# A nanobody against the helix and strand face of a UPF0235 protein

The surface covered by this nanobody lay where a helix met a β-strand in the bacterial UPF0235 protein CMN79_00160. It was largely hydrophobic, with charged residues around its rim.

Target sequence: MRGKSVYRGRAFAVRSQLLIVKISVLVKPRSQKSEVISYENDILTVKVAAIPHKQQSNKKLIRVLSDFFDVPKSRISIVGRKSRIKIVSLQTDAENIALGLKKLL

Starting nanobody: QVQLQESGGGLVQAGGSLRLSCAASAALSSFDLVGWYRQAPGKERAAAAAAFGSSLQMAADSVKGRFTISRDNAKNTVYLQMNSLKPEDTAVYYCAAELALDVDYAYWGQGTQVTVSS

Modelled complex:
């Protein structure tokens, strides 16, 4: 039995269970448009246009990640911080994560 | 072209642990995304856990903190460590792997039965 021709199937077409992923994100300021830059050593580097207020900076980060991974903002949250690294939780299917990260590799 | 073979299923009491293994016939480093799916009686197959690259792990909320996916590229094997098992975890568990260039195309194992008794 080869298993070669199997779809992502009925599980993906019917209320598939979303996965939760936590990604370590290094946020760097920039003067221009915000964007996702690289994924190296399990750290996602994102440049965010400089914003003087922490809450506005976090909202911008979530918007950038939402656009990058094609995940609704309501399924993205900042759940922790370790030094300059933010821990971001995304609830989405594994393919959205894989497709996003493949753009950087 | 690629074959996946699961092992490690069986009968276990609630609160117990099992480790599932999935041996691949080709280099696992060729696959960006590997995962474990499960199908409980009368239900649709659903994702339980997945891994991207060497270390990024994802899990369904229902198994978060209890299931850990890992891969050992030297042994071409994907593992699912299942702890604190509940009767609700009873299902056939399938290993799957996806090539980066063909996201609609996945290789699947034949499945291994996990039964958790109360």
């Amino acid at each position: 039995m080869r298993g070669k021709s199997v779809y992502r199937g009925r599980a993906f077409a019917v209320r598939s269970q979303l996965l939760i992923v936590k990604i370590s994100v290094l946020v760097k300021p920039r003067s221009q448009k915000s964007e996702v830059i690289s994924y190296e050593n399990d750290i996602l580097t994102v440049k965010v246009a400089a914003i003087p207020h922490k809450q506005q900076s976090n909202k911008k980060l979530i918007r950038v990640l939402s656009d990058f991974f094609d995940v609704p903002k309501s399924r993205i949250s900042i759940v922790g911080r370790k030094s300059r690294i933010k821990i971001v939780s995304l609830q989405t299917d594994a393919e959205n994560i894989a497709l996003g990260l493949k753009k950087l590799l | 072209q690629v074959q996946l073979q699961e092992s490690g299923g069986g009968l276990v009491q609630a609160g117990g642990s099992l480790r599932l293994s999935c041996a691949a016939s080709a280099a696992l480093s060729s696959f960006d995304l590997v995962g474990w799916y499960r199908q409980a009686p009368g239900k649709e197959r659903a994702a339980a856990a997945a891994a991207f690259g060497s270390s990024l792990q994802m899990a369904a909320d229902s198994v978060k903190g209890r299931f850990t996916i890992s891969r050992d590229n030297a042994k071409n094997t994907v593992y699912l460590q299942m702890n604190s098992l509940k009767p609700e975890d009873t299902a056939v568990y399938y290993c799957a792997a996806e090539l980066a260039l063909d996201v609609d195309y996945a290789y699947w194992g034949q499945g291994t039965q996990v039964t958790v008794s109360s």

Residues are numbered sequentially along each chain, without an antibody numbering scheme. All structures and binding changes were computed from predicted interfaces, and none was measured. Each candidate was built on, and compared with, the best design so far, called the parent sequence.

## The rim of the interface

Carrying Asp32→Asn in CDR1 and Leu56→Phe in CDR2, the binder was predicted to interact far more weakly than the parent sequence. Asp32 had formed a salt bridge with target Lys102, and Leu56 had rested on target Val21. No reliable pose emerged. The aromatic ring may have crowded the strand, but neither replacement was tested alone.

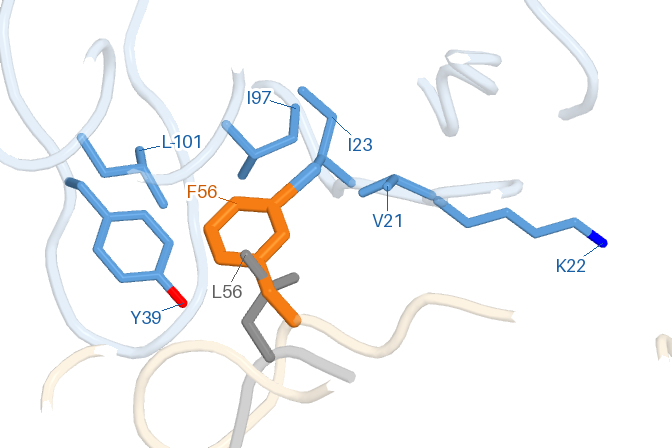
Leu56→Phe near target Val21 and Ile23, with the old side chain gray, the new one orange and target residues blue. Here and below, any dashes link polar atoms that lie close in one sampled model; some don't hold up in repeat predictions, and the text doesn't count them.

The variant with Ala50→Ile in CDR2 and Asp104→Leu in CDR3 was judged a far worse binder by the model. Ala50 had grazed target Leu19 and Ala94, while Asp104 had paired with target Arg8. With no dependable complex to inspect, crowding by isoleucine was only a possible cause.

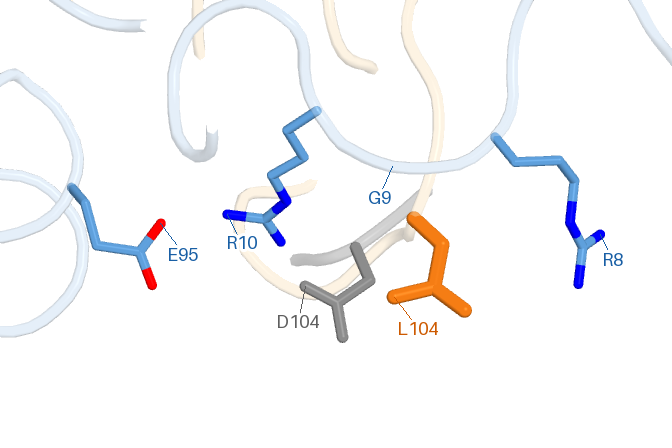
Asp104→Leu near target Arg8, Arg10 and Glu95.

With Leu33→Glu in CDR1 and Ala59→Arg in CDR2, the binder lost much of its predicted affinity and had no convincing pose. Leu33 had touched target Ala94, a nonpolar neighbor for which a carboxylate seemed ill suited. Ala59 had hydrogen-bonded to target Ile20 through the backbone, something arginine could also do.

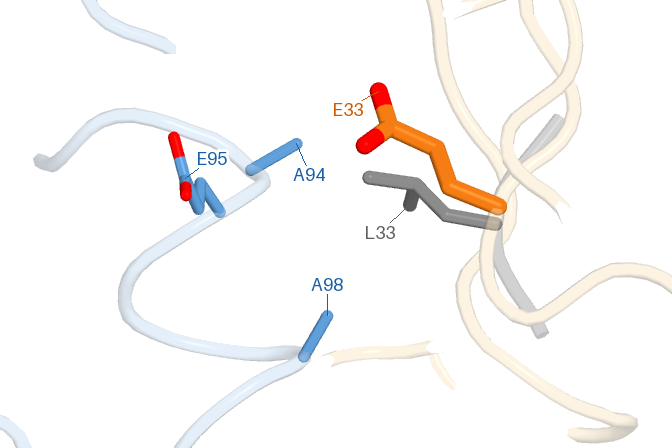
Leu33→Glu, overlaid on the parent pose, near target Ala94, Glu95 and Ala98.

## CDR3 and the target helix

Ala100→Arg and Leu101→Arg, both in CDR3, gave a stronger predicted interaction and became part of the parent sequence. Binder position 100 only brushed target Lys102 before and after, and position 101 made no lasting contact. Binder Val103 newly settled against Lys102, but the arginines' own contacts did not explain the gain.

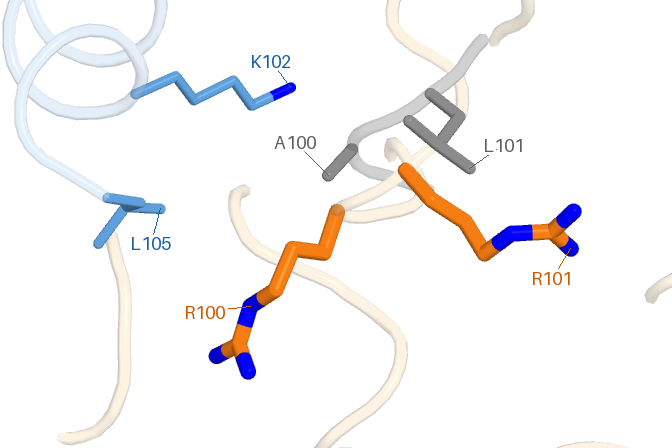
Ala100→Arg and Leu101→Arg near target Lys102 and Leu105.

The next CDR3 candidate, Glu98→Gln with Asp102→Ser, was also judged better in the model, and both replacements were kept. Glu98 had formed a salt bridge with target Lys102 but sat near the like charge of target Glu95. Neutral glutamine hydrogen-bonded to Lys102 instead, plausibly relieving that repulsion. Ser102 gained a backbone hydrogen bond to the same lysine, where aspartate had made no steady contact. Elsewhere, binder Arg45 and Trp108 took over the packing on target Phe12.

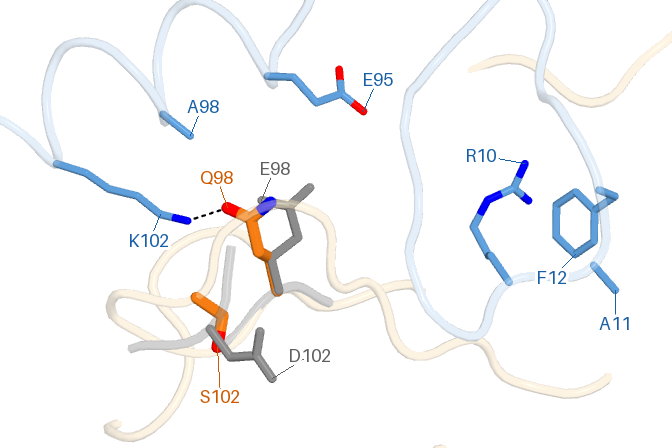
Glu98→Gln and Asp102→Ser near target Phe12, Glu95 and Lys102.

Combining Leu33→Val in CDR1 with Tyr105→Arg in CDR3 sharply lowered predicted affinity, leaving no trustworthy pose. Leu33 had lain against target Ala94 and Ala98, and the shorter valine may not have reached them. Tyr105 had no stable target contact, though its replacement could still have mattered.

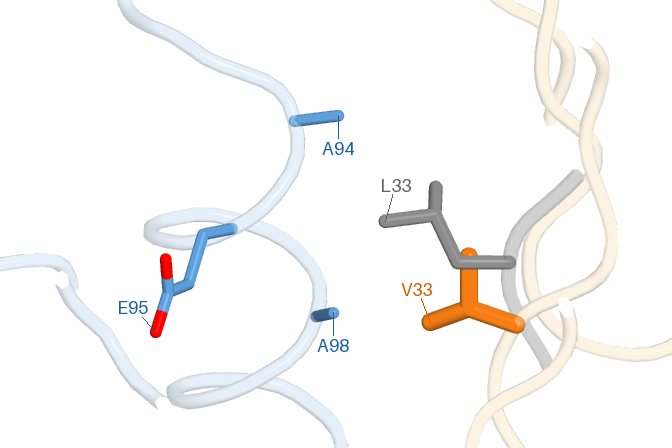
Leu33→Val near target Ala94, Glu95 and Ala98.

## CDR2 and the hydrophobic patch

Carrying Phe52→Ile in CDR2 with Tyr105→Arg, the binder formed a much weaker modelled interaction. Phe52 had spanned target Tyr39, Ala98, Leu101 and Leu105, whereas isoleucine lay on Ala94, Ile97 and Ala98. The pose shifted, binder Gln98 lost its hydrogen bond to target Lys102, and Arg105 found no steady partner. A branched side chain apparently could not cover the same surface as the ring.

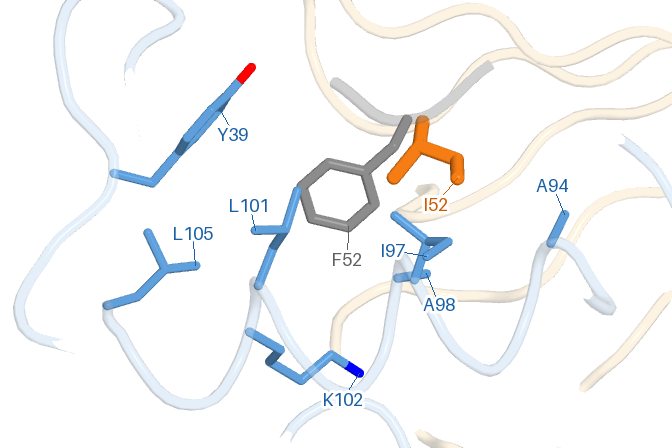
Phe52→Ile among target Tyr39, Ala94, Ile97, Ala98, Leu101 and Leu105.

The candidate with Met58→Arg in CDR2, plus Ser102→Lys and Asp104→Asn in CDR3, was predicted to bind far worse and could not be placed reliably. Met58 had nestled among target Leu19, Val21, Ala94 and Ile97, where burying a charge would probably be costly. Ser102 had made a backbone hydrogen bond to target Lys102, so the new lysine may have met repulsion. Asp104 had no steady contact by this stage.

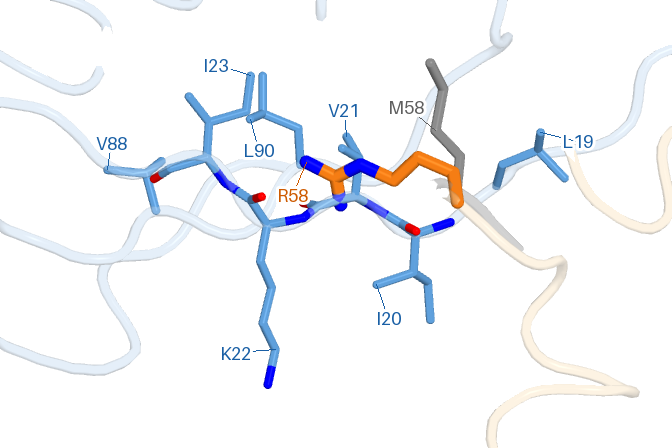
Met58→Arg, overlaid on the parent pose, near target Leu19, Val21 and Ile23.

Phe52→Asp with Ser55→Asn, both in CDR2, cost the binder much of its computed affinity, and no credible pose remained. Aspartate offered a charge to the hydrophobic patch that the ring had covered, a likely mismatch. Asparagine may also have disturbed the hydrogen bond from Ser55 to target Asp42.

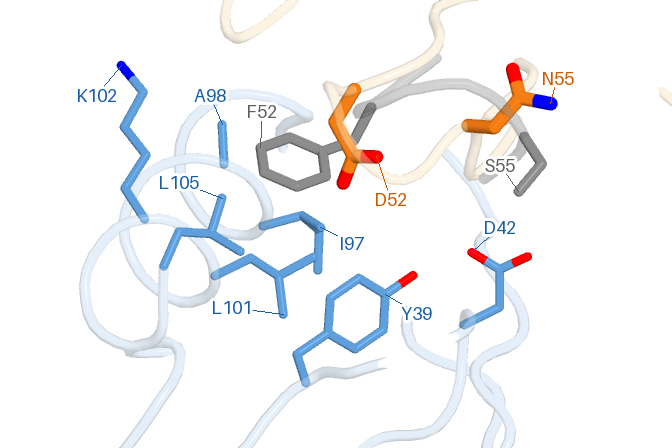
Phe52→Asp and Ser55→Asn, overlaid on the parent pose, near target Tyr39, Asp42 and Leu101.

With Phe52→Asn and the CDR3 replacements Ser102→Gly and Asp104→Gly, the predicted interaction was far weaker and its geometry uncertain. Asparagine was neutral, but probably too small and polar for target Leu101 and Leu105. Glycine could in principle keep the backbone bond of Ser102, and Asp104 had no lasting contact to lose.

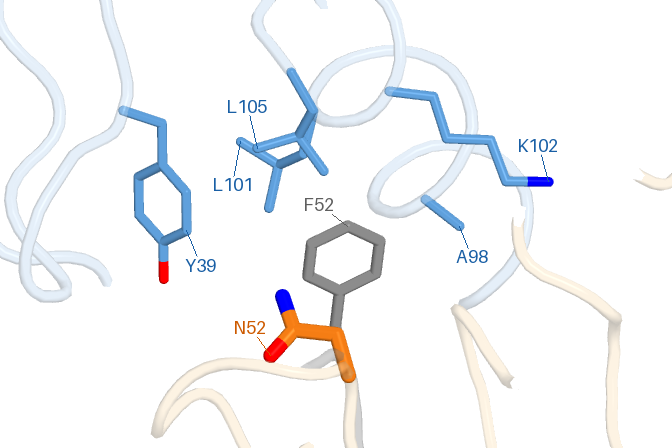
Phe52→Asn, overlaid on the parent pose, near target Tyr39, Leu101 and Leu105.

The Leu33→Asn and Phe52→Leu variant was judged far worse for predicted binding, again without a dependable pose. Both original residues had packed on the target helix around Ala98. One became polar and the other lost its ring, so the pair may have loosened adjoining parts of the same patch.

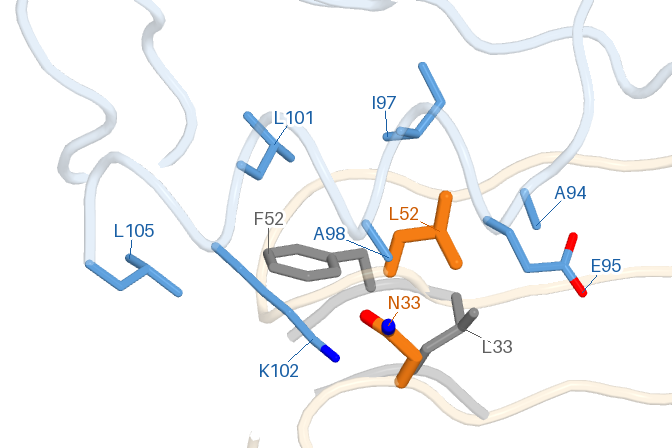
Leu33→Asn and Phe52→Leu, overlaid on the parent pose, near target Ala94, Ala98 and Leu101.

Pairing Phe52→Leu with Leu56→Tyr also brought a large drop in predicted affinity and no reliable complex. Leu56 had fitted against target Val21 and Ile23, where tyrosine may have been too bulky. An aromatic ring there evidently did not make up for the one removed from binder position 52.

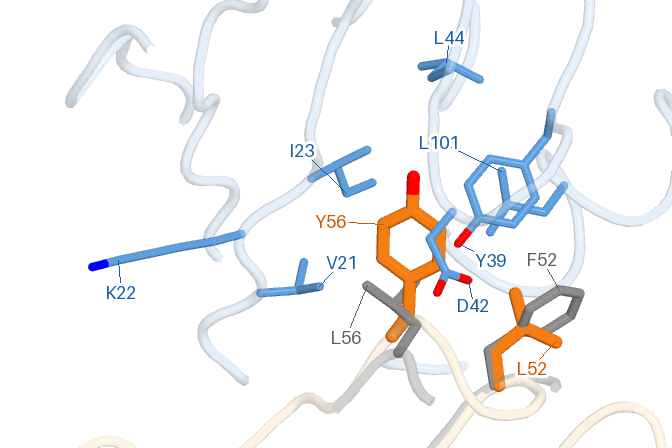
Leu56→Tyr and Phe52→Leu, overlaid on the parent pose, near target Val21, Ile23 and Tyr39.

Carrying Asp32→His and Met58→Tyr, the binder was expected to interact far more weakly, and its pose was unresolved. Histidine gave up the negative charge facing target Lys102. Tyrosine put a rigid ring where flexible methionine had fitted between target Leu19, Val21, Ala94 and Ile97, perhaps obstructing that space.

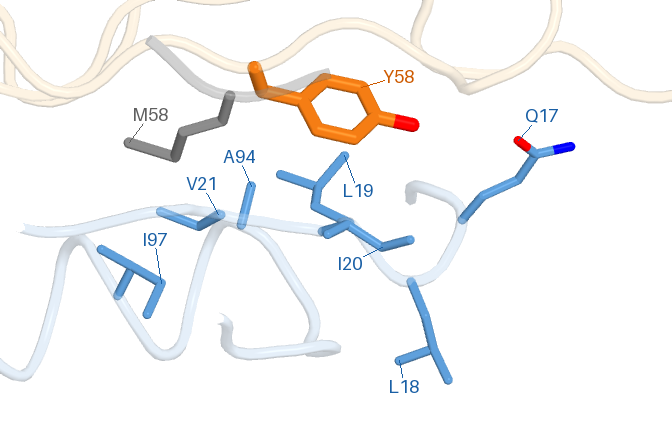
Met58→Tyr near target Leu19, Val21, Ala94 and Ile97.

## The loops around target Glu95 and Lys102

The CDR3 variant with Arg101→Ser, Ser102→Gly and Asp104→Thr was judged a better binder in the model and became the parent sequence. Position 101 still had no steady contact, and Gly102 kept the backbone hydrogen bond to target Lys102. Thr104 grazed target Glu95, which an aspartate might have repelled. The pose shifted: binder Leu33 reached Glu95, and framework Glu44 hydrogen-bonded to target Ser16, while binder Arg45 left target Phe12 and Arg15. No single replacement could be credited.

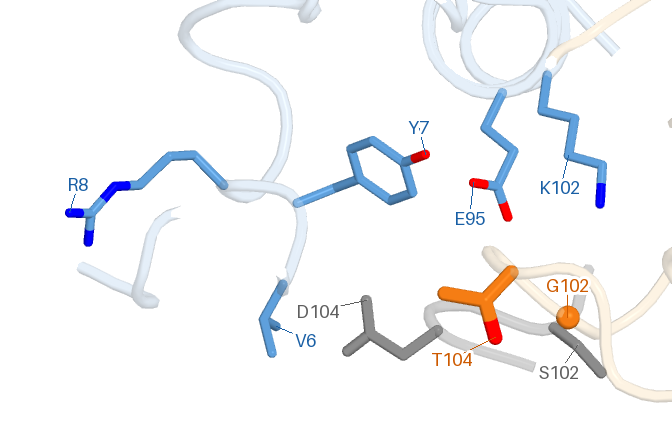
Asp104→Thr and Ser102→Gly near target Arg8, Glu95 and Lys102.

With Asp32→Ala and Ala59→Arg, the binder roughly kept its predicted affinity, and the parent sequence was retained. Alanine lost the salt bridge and only skimmed target Lys102, while Arg59 preserved the backbone bond to target Ile20. Binder Glu44 moved from target Ser16 to Ala13 and Arg15. The salt bridge thus seemed dispensable here, and the tolerance of Arg59 cast suspicion on Leu33→Glu in their earlier pairing.

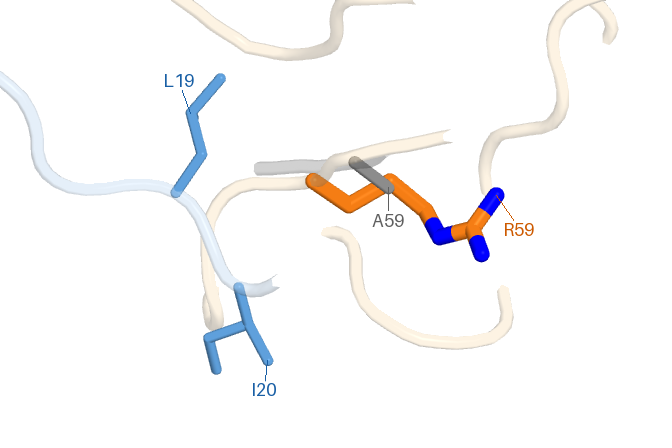
Ala59→Arg near target Leu19 and Ile20.

Leu33→Glu with Arg100→Ile in CDR3 gave a far weaker predicted interaction and no convincing pose. Leu33 had packed on target Ala94, Glu95 and Ala98, so glutamate probably both spoiled that packing and repelled Glu95. Arg100 had made a backbone hydrogen bond to target Lys102, which isoleucine may have disturbed by reshaping the loop.

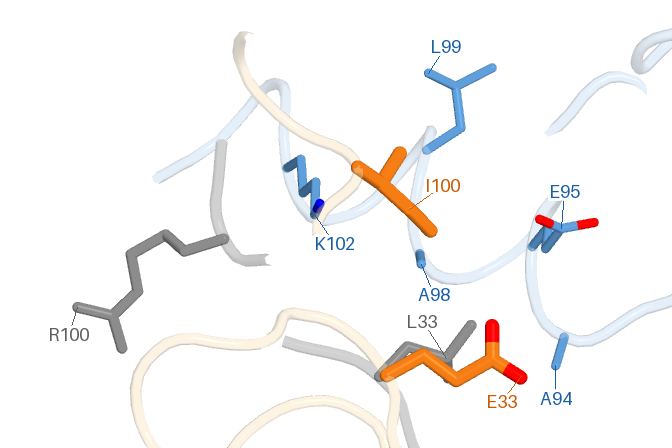
Leu33→Glu and Arg100→Ile, overlaid on the parent pose, near target Ala94, Glu95 and Lys102.

## The interface as a whole

The best design carried Glu98→Gln, Ala100→Arg, Leu101→Ser, Asp102→Gly and Asp104→Thr, all in CDR3. It was predicted to bind far better than the starting nanobody, with a confidently modelled interface.

Final nanobody: QVQLQESGGGLVQAGGSLRLSCAASAALSSFDLVGWYRQAPGKERAAAAAAFGSSLQMAADSVKGRFTISRDNAKNTVYLQMNSLKPEDTAVYYCAAQLRSGVTYAYWGQGTQVTVSS

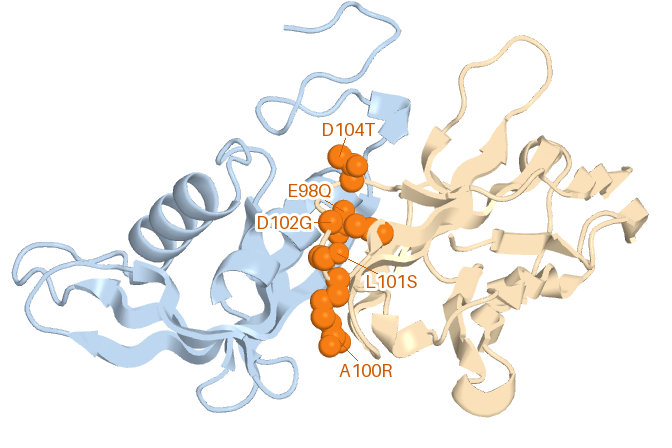
The final complex, with the target pale blue, the binder pale orange and the side chains that differ from the start as orange spheres.

The predictions favored a hydrophobic center: an aromatic ring at binder position 52 against target Tyr39, Leu101 and Leu105, flexible methionine at 58 between strand and helix, and leucines at 33 and 56. Every candidate that altered one of these fared far worse, although each also carried other replacements.

Around that center, the models favored backbone pairing of binder residues 47 and 59 with target Ser16 and Ile20, and a hydrogen bond from binder Ser55 to target Asp42. In CDR3 they preferred neutral glutamine at 98 and small, uncharged residues at 102 and 104, with the loop backbone hydrogen-bonding to target Lys102. They argued against charged or polar groups on the hydrophobic patch, bulky rings at binder positions 56 and 58, and acidic side chains near target Glu95.